# Designing a minibinder against Streptomyces Immunity protein 21

A tryptophan on a beta strand marks this site on Immunity protein 21 from Streptomyces, with acidic and proline-bearing loops around it. The starting binder, an 86-residue miniprotein, meets the site mainly with its strands and loops. All structures and effects on binding described here come from calculation, with nothing measured.

Target sequence: MRQRAIEGREWLETDGGPFLLAPVSLLPSWTGYEGDYDLVIEGTDAGRSECYLLPGRNVVVLGDEPLATTVMEARSLIVQWIHSDSEDDLRVHASEVDLDSIAWREGPLLESDGCLALMDAALPGAEATEDSVFVLEHDAGTFRVDSAEVPLAPHCAAKLHRLVPVKAS

Starting binder: MEIKIRKTATSSGQRYYKDEDTGLVIVIILRRGKKPGEYDARVRAYREDETEPVFERIVSIEKEKAEEVADELAEEFAEELKELLK

Here is the predicted structure of the unmutated complex.
């Protein structure tokens, strides 16, 4: 679990592939580039550009883009950098955007026991460190991972994902 | 004619430029290529208030050279875009 050092979270980056979102408990078994990442690459090669649930796994792949990614925990929001004049501008606008005004694309369902990990899909979970993973804490349950590309301001655009708790109905 | 682009931001895998003549934002993203040791630079141009690129080019490069050539790719791309968007 990351400790707060300053306002805002650092940006995570990948080594050129997509991010995953998965329960922290899955990480010891996620082999990353040693094997499991092949499944992620197969999805990218098949043209899967939206968030999707990896077949047979409780893992969501956050599209096919290696965008720099951060989180805004207070908003249950994952922020991916499309373009901005500066990091600070992007953070400010993402913190202020009216989430209810966004035309979200509803995405896959993900099960969580209260802690989700966000990291480079190529990273073996056994190699994850505080500098390479964000842990998102929340109530246990099922979440829908929604996505949207948002022109936050005239000089600022982001891809956003939100975690929406859903009831078993 | 002098190309007027400036670097606006950088992360380790992404480089951001603004073309002051056209107002377009140029983003260069380093992607893992198909072969070991190869990377692709995805060069995209965006209008400032949009999330979909108006143009995209993918250039195969060596990972070790990506940062050294990024500014040159941005200048080449900005020049090409002026012709394409006329």
């Amino acid at each position: 679990m990351r400790q707060r050092a300053i306002e805002g979270r650092e940006w995570l980056e990948t080594d050129g592939g997509p991010f995953l979102l998965a329960p922290v408990s899955l990480l010891p078994s996620w082999t990353g580039y040693e094997g499991d990442y092949d499944l992620v690459i197969e999805g990218t090669d098949a043209g899967r550009s939206e968030c999707y649930l990896l077949p047979g796994r409780n893992v969501v792949v956050l599209g096919d883009e290696p965008l720099a990614t951060t989180v805004m925990e207070a908003r249950s929001l994952i922020v991916q950098w499309i373009h901005s004049d500066s990091e600070d501008d992007l953070r400010v606008h993402a913190s202020e955007v009216d989430l209810d005004s966004i035309a979200w694309r509803e995405g896959p369902l993900l099960e969580s026991d209260g802690c989700l990990a966000l990291m480079d899909a190529a990273l073996p979970g056994a190699e994850a460190t505080e500098d390479s993973v964000f842990v998102l804490e929340h109530d246990a349950g099922t979440f829908r991972v929604d996505s949207a590309e948002v022109p936050l301001a005239p000089h600022c655009a982001a891809k956003l994902h939100r975690l929406v708790p859903v009831k078993a109905s | 004619m002098e190309i007027k682009i400036r670097k606006t931001a950088t992360s380790s895998g992404q480089r951001y430029y603004k073309d002051e003549d056209t107002g377009l934002v140029i983003v260069i993203i380093l992607r893992r290529g198909k072969k070991p040791g190869e990377y692709d630079a995805r060069v995209r141009a965006y209008r400032e208030d949009e999330t979909e690129p108006v143009f995209e080019r993918i250039v195969s490069i060596e990972k070790e050279k990506a940062e050294e050539v990024a500014d040159e790719l941005a200048e080449e791309f900005a020049e090409e875009l002026k012709e394409l968007l006329k």

Each mutant is made from the best design so far and compared with it. Headings give replacements in the binder, and the target's residues are marked as such.

## Tyrosine 39 to phenylalanine, glutamate 48 to lysine, lysine 63 to arginine

This mutant is predicted to bind worse, and the starting design stays. Originally, Tyr39 hydrogen bonds to target Asp15, Lys63 forms a salt bridge with the same aspartate, and loop residue Glu48 lies against target His155. Phenylalanine lacks tyrosine's hydroxyl, which may matter, but the mutant's placement is too uncertain to read new contacts or single out a replacement.

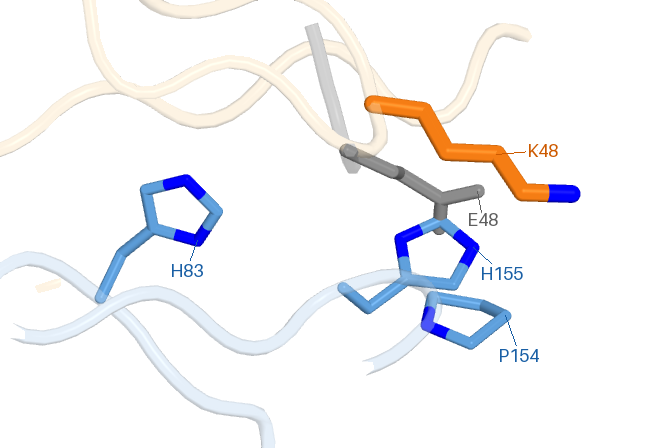
Glutamate 48 to lysine near target His83, Pro154 and His155, with the old side chain gray, the new one orange and target residues blue. Here and below, any dashes link polar atoms that lie close in one sampled model; the text follows the consensus of the predictions, so the two can differ.

## Arginine 44 to histidine

Predicted affinity is lower, so Arg44 is kept. From the fourth strand it forms a salt bridge with target Glu65. Histidine is shorter and mostly neutral, and probably cannot sustain that pairing, although this mutant also has no reliable modelled pose.

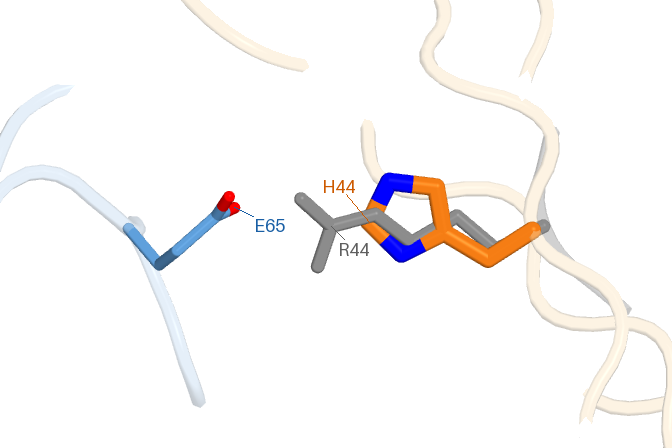
Arginine 44 to histidine beside target Glu65.

## Aspartate 49 to phenylalanine

Computed binding goes up, making this the best design so far. The loop aspartate only grazes target Pro151 and Pro154. Phenylalanine rests on both and on target Ala153, and its backbone hydrogen bonds to that of Pro154. An aromatic ring plausibly suits this nonpolar patch better than a carboxylate, which is costly to strip of water. Elsewhere, Arg31 gains a salt bridge to target Asp64 while Arg32 loses one to target Asp15.

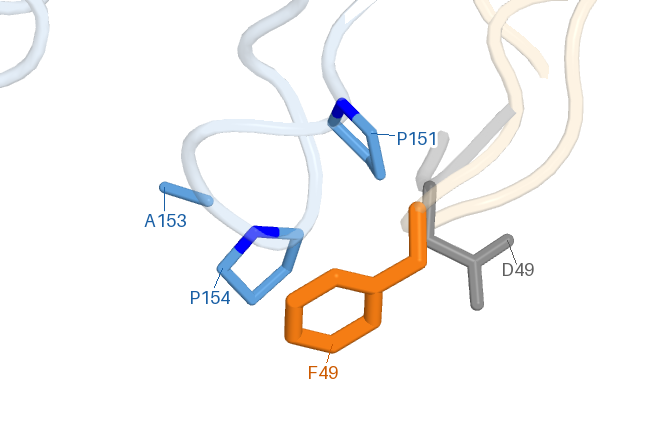
Aspartate 49 to phenylalanine with target Pro151, Ala153 and Pro154.

## Threonine 8 to serine, leucine 30 to isoleucine, arginine 32 to asparagine

The calculation strongly disfavors this mutant, and it is dropped. Positions 8 and 30 make little contact before or after. On the third strand, Asn32 keeps arginine's backbone hydrogen bond to target Gly16, but trades packing on target Ile41 for a hydrogen bond to target Tyr37. Ser12 also loses its hydrogen bonds to target Glu13. These losses may contribute, though the three replacements cannot be separated.

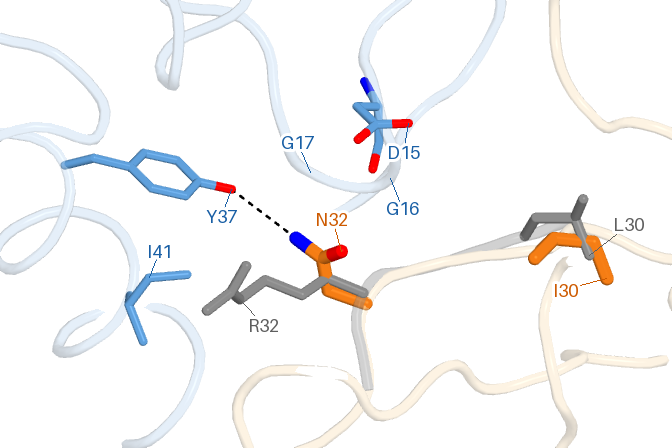
Arginine 32 to asparagine and leucine 30 to isoleucine, with target Asp15, Gly16, Tyr37 and Ile41.

## Threonine 8 to leucine, serine 11 to phenylalanine, glutamate 50 to serine

Together these are expected to help, and all three are carried forward. On the first strand, Ser11 hardly reaches the target, whereas Phe11 nestles against target Trp11, Glu13, Ala68 and Trp81. Leu8 now packs against target Asp85, and Ser50 preserves a backbone hydrogen bond to target His83. Burying a ring against two tryptophans is a likely source of the gain, but it is not tested alone.

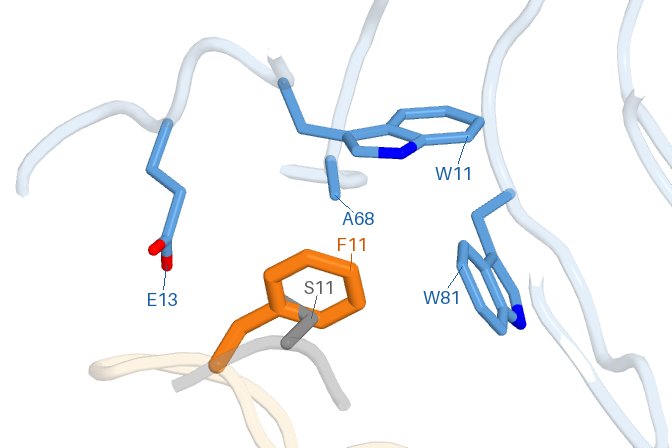
Serine 11 to phenylalanine among target Trp11, Glu13, Ala68 and Trp81.

## Phenylalanine 11 to glycine, serine 12 to leucine, phenylalanine 49 to glycine

Computed binding goes down, and the mutant is set aside. Gly11 and Leu12 only brush target Glu13, losing the aromatic packing and the serine's hydrogen bonds. Gly49 retains the backbone bond to target Pro154 but has no side chain to cover the proline patch. Any of these losses could contribute.

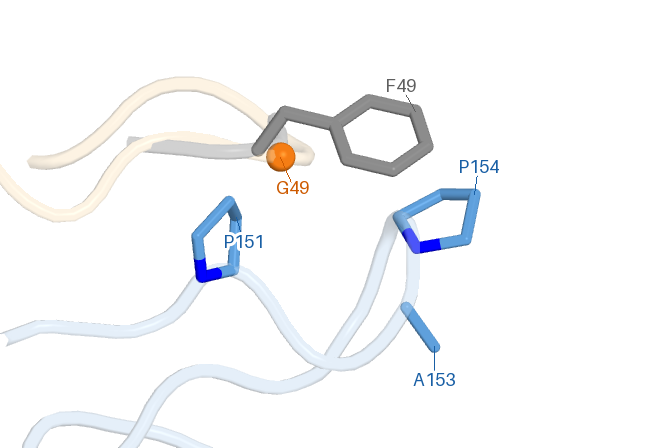
Phenylalanine 49 to glycine beside target Pro151, Ala153 and Pro154.

## Glycine 13 to threonine, tyrosine 16 to asparagine

This pair is predicted to bind better and becomes the best design so far. In the first loop, Gly13 offers a backbone hydrogen bond to target Glu13. Threonine instead contacts target Asp15 and Pro66 and hydrogen bonds to the proline's backbone. On the second strand, Asn16 gives up tyrosine's packing on target His83 but still touches and hydrogen bonds to target Trp81. Nearby Gln14 adds packing and a hydrogen bond to that tryptophan. Compact polar side chains may fit well here, though neither replacement can take the credit alone.

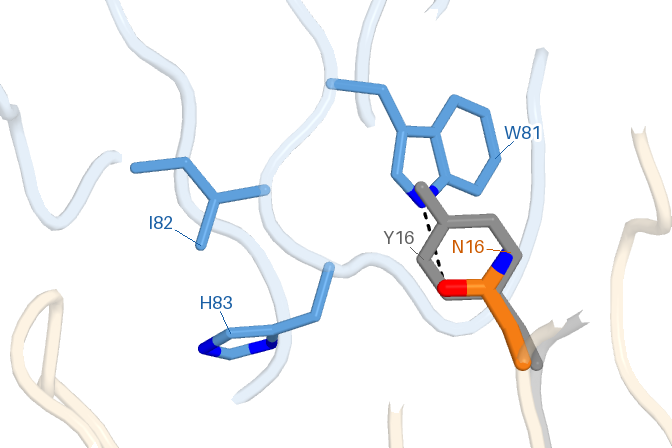
Tyrosine 16 to asparagine with target Trp81, Ile82 and His83.

## Phenylalanine 11 to serine, threonine 13 to valine

These replacements are expected to hurt and are not kept. Ser11 touches only target Glu13. Valine, shaped like threonine but without a hydroxyl, still packs against target Asp15 and Pro66 but loses the hydrogen bond. Both the missing ring and the missing hydroxyl are plausible causes.

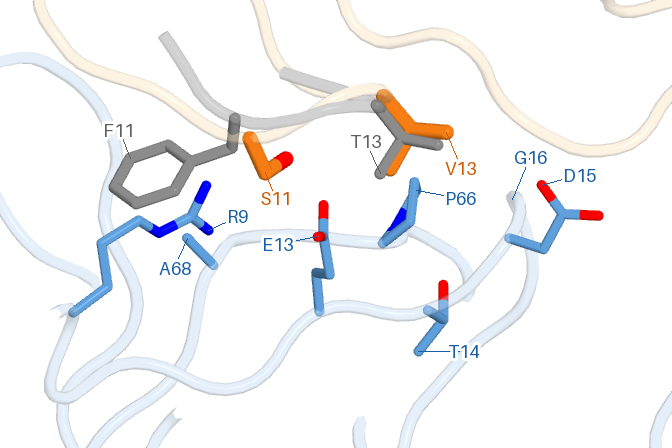
Threonine 13 to valine and phenylalanine 11 to serine, with target Glu13, Asp15, Pro66 and Ala68.

## Phenylalanine 11 to leucine, asparagine 16 to serine

Predicted affinity falls, leaving the best design so far unchanged. Leu11 reaches target Glu13 and Ala68 but neither tryptophan, suggesting that a smaller hydrophobic group cannot stand in for the ring. The short Ser16 loses the hydrogen bond to target Trp81, and Thr13 shifts from target Pro66 toward Glu13.

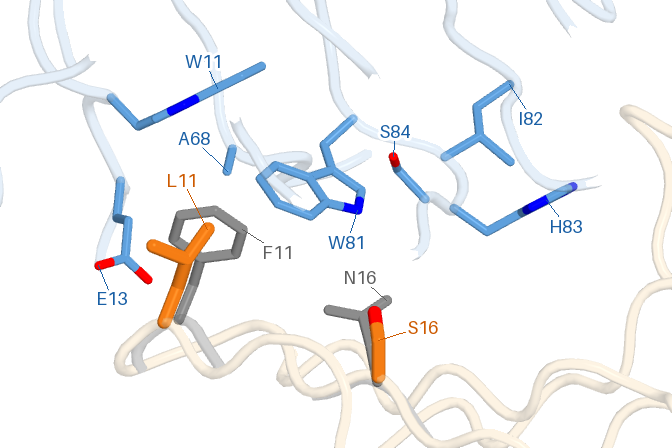
Phenylalanine 11 to leucine and asparagine 16 to serine, with target Trp11, Glu13, Ala68 and Trp81.

## Arginine 31 to proline

Computed binding drops sharply, so Arg31 stays. This third-strand arginine pairs with target Asp64 and lies against target Pro66, while proline makes no lasting contact. Thr13 loses its hold on Pro66 too. Proline removes the charge and, lacking a backbone NH, may also distort the strand.

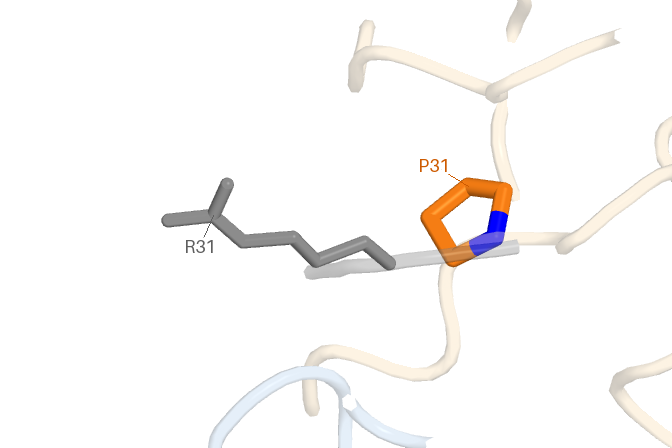
Arginine 31 to proline, with the old binder laid onto the new pose and no target residue close enough to draw.

## Serine 12 to methionine, tyrosine 46 to serine

The mutant is predicted to bind much worse and is discarded. Met12 keeps the backbone hydrogen bond to target Glu13 but loses the one from the serine hydroxyl. On the fourth strand, Tyr46 covers target Ile82 and His83, which serine no longer reaches. Lys18 also loses its salt bridge to target Asp85. The drop may reflect losses in several places.

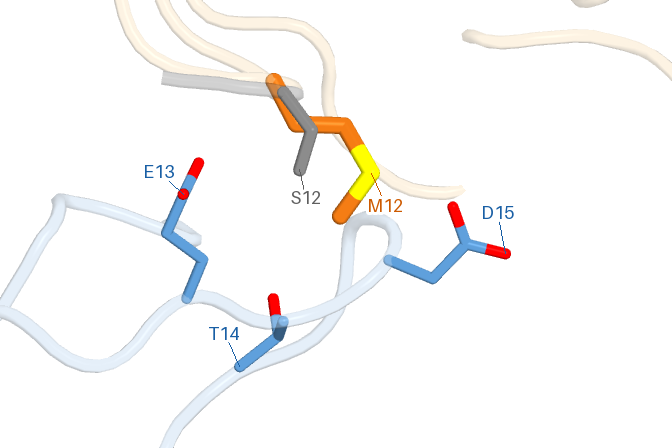
Serine 12 to methionine near target Glu13, Thr14 and Asp15.

## Alanine 9 to glutamate, arginine 31 to proline, serine 60 to isoleucine

Predicted affinity is far lower, and none of the three is retained. Glu9 touches target Trp81 as alanine does, but brings a negative charge close to target Glu87. Position 60 stays clear of the interface. Pro31 again loses arginine's contacts and is strongly disfavored by itself, so any added cost of Glu9 is uncertain.

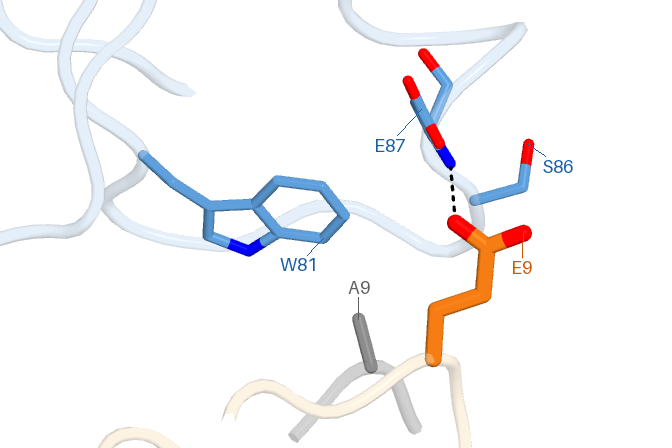
Alanine 9 to glutamate with target Trp81, Ser86 and Glu87.

## Phenylalanine 11 to tyrosine, lysine 18 to asparagine

The calculation disfavors this pair, so Phe11 and Lys18 remain. Tyr11 keeps both target tryptophans in contact and trades packing on target Glu13 for a hydrogen bond to target Glu87. Neutral Asn18, on the second strand, loses the salt bridge to target Asp85. That loss could outweigh the new bond, but tyrosine's own effect is unresolved.

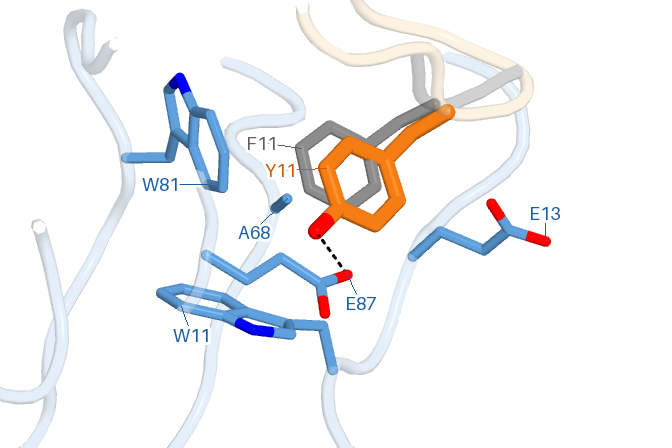
Phenylalanine 11 to tyrosine with target Trp11, Glu13, Ala68, Trp81 and Glu87.

## Phenylalanine 11 to asparagine, glutamine 14 to tryptophan

This combination is expected to hurt badly and is dropped. Asn11 touches only target Glu13. Gln14 hydrogen bonds to the backbone of target Ala68 and Trp81 and packs against target Leu67, whereas Trp14 keeps only packing on Trp81. A bulky indole probably cannot replace an amide that bridges two backbone segments, although the loss of Phe11 may count too.

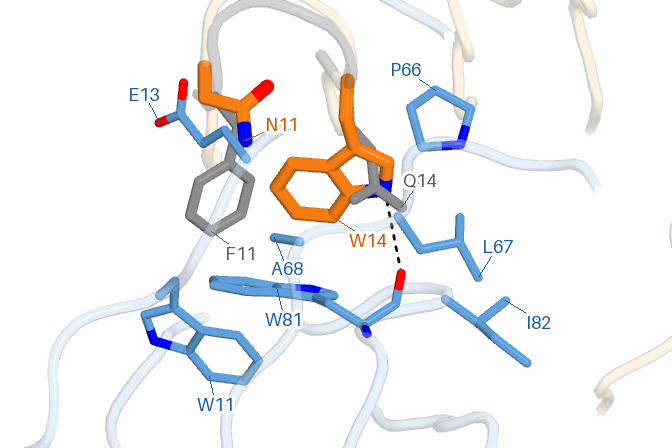
Glutamine 14 to tryptophan and phenylalanine 11 to asparagine, with target Trp11, Glu13, Leu67, Ala68 and Trp81.

## Lysine 7 to leucine, alanine 9 to glutamate, arginine 31 to proline

Computed binding goes down steeply, and the mutant is not kept. Neither residue at position 7 makes steady contact, and Glu9 again sits near the like charge of target Glu87. Pro31 loses the contacts with target Asp64 and Pro66 and could account for the result alone.

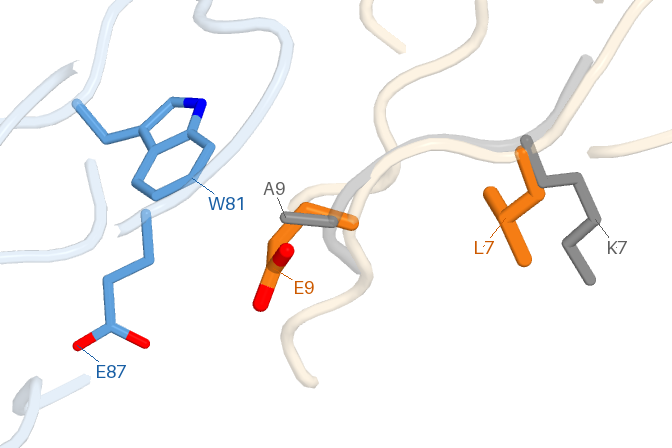
Alanine 9 to glutamate and lysine 7 to leucine, with target Trp81 and Glu87.

## The resulting design

The best design overall is the mutant that introduces Thr13 and Asn16, and it also carries Leu8, Phe11, Phe49 and Ser50. Its predicted affinity is far higher than that of the starting binder, and its interface is modelled with confidence.

Final binder: MEIKIRKLATFSTQRNYKDEDTGLVIVIILRRGKKPGEYDARVRAYREFSTEPVFERIVSIEKEKAEEVADELAEEFAEELKELLK

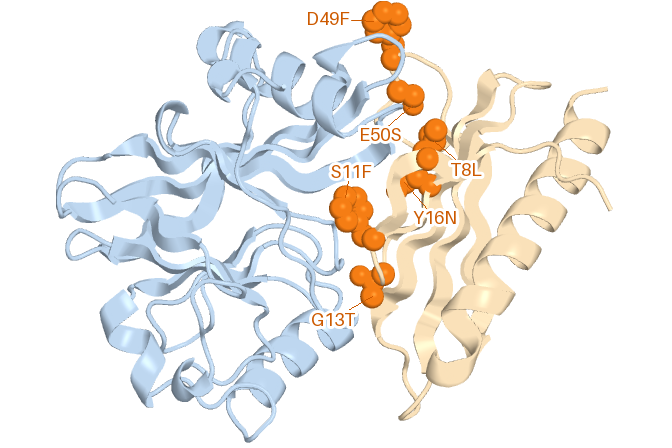
The final complex, with the target pale blue, the binder pale orange and side chains that differ from the start as orange spheres.

## What this target wants

The predictions favor aromatic rings on the target's nonpolar patches: binder Phe49 on the proline patch, Phe11 against the two tryptophans, and Tyr46 over target Ile82 and His83. They favor hydrogen-bonding side chains at binder Ser12, Thr13, Gln14 and Asn16. They also favor positive charges facing the target's acids, with binder Arg31 at Asp64, Arg44 at Glu65 and Lys18 at Asp85.

Only positions 31, 44 and 49 are tested singly, so the other preferences are less certain. The calculation argues against proline at binder position 31 and histidine at 44. More tentatively, it disfavors shrinking the aromatic side chains, replacing the hydrogen-bonding residues with bulky or nonpolar ones, and placing an acid near target Glu87.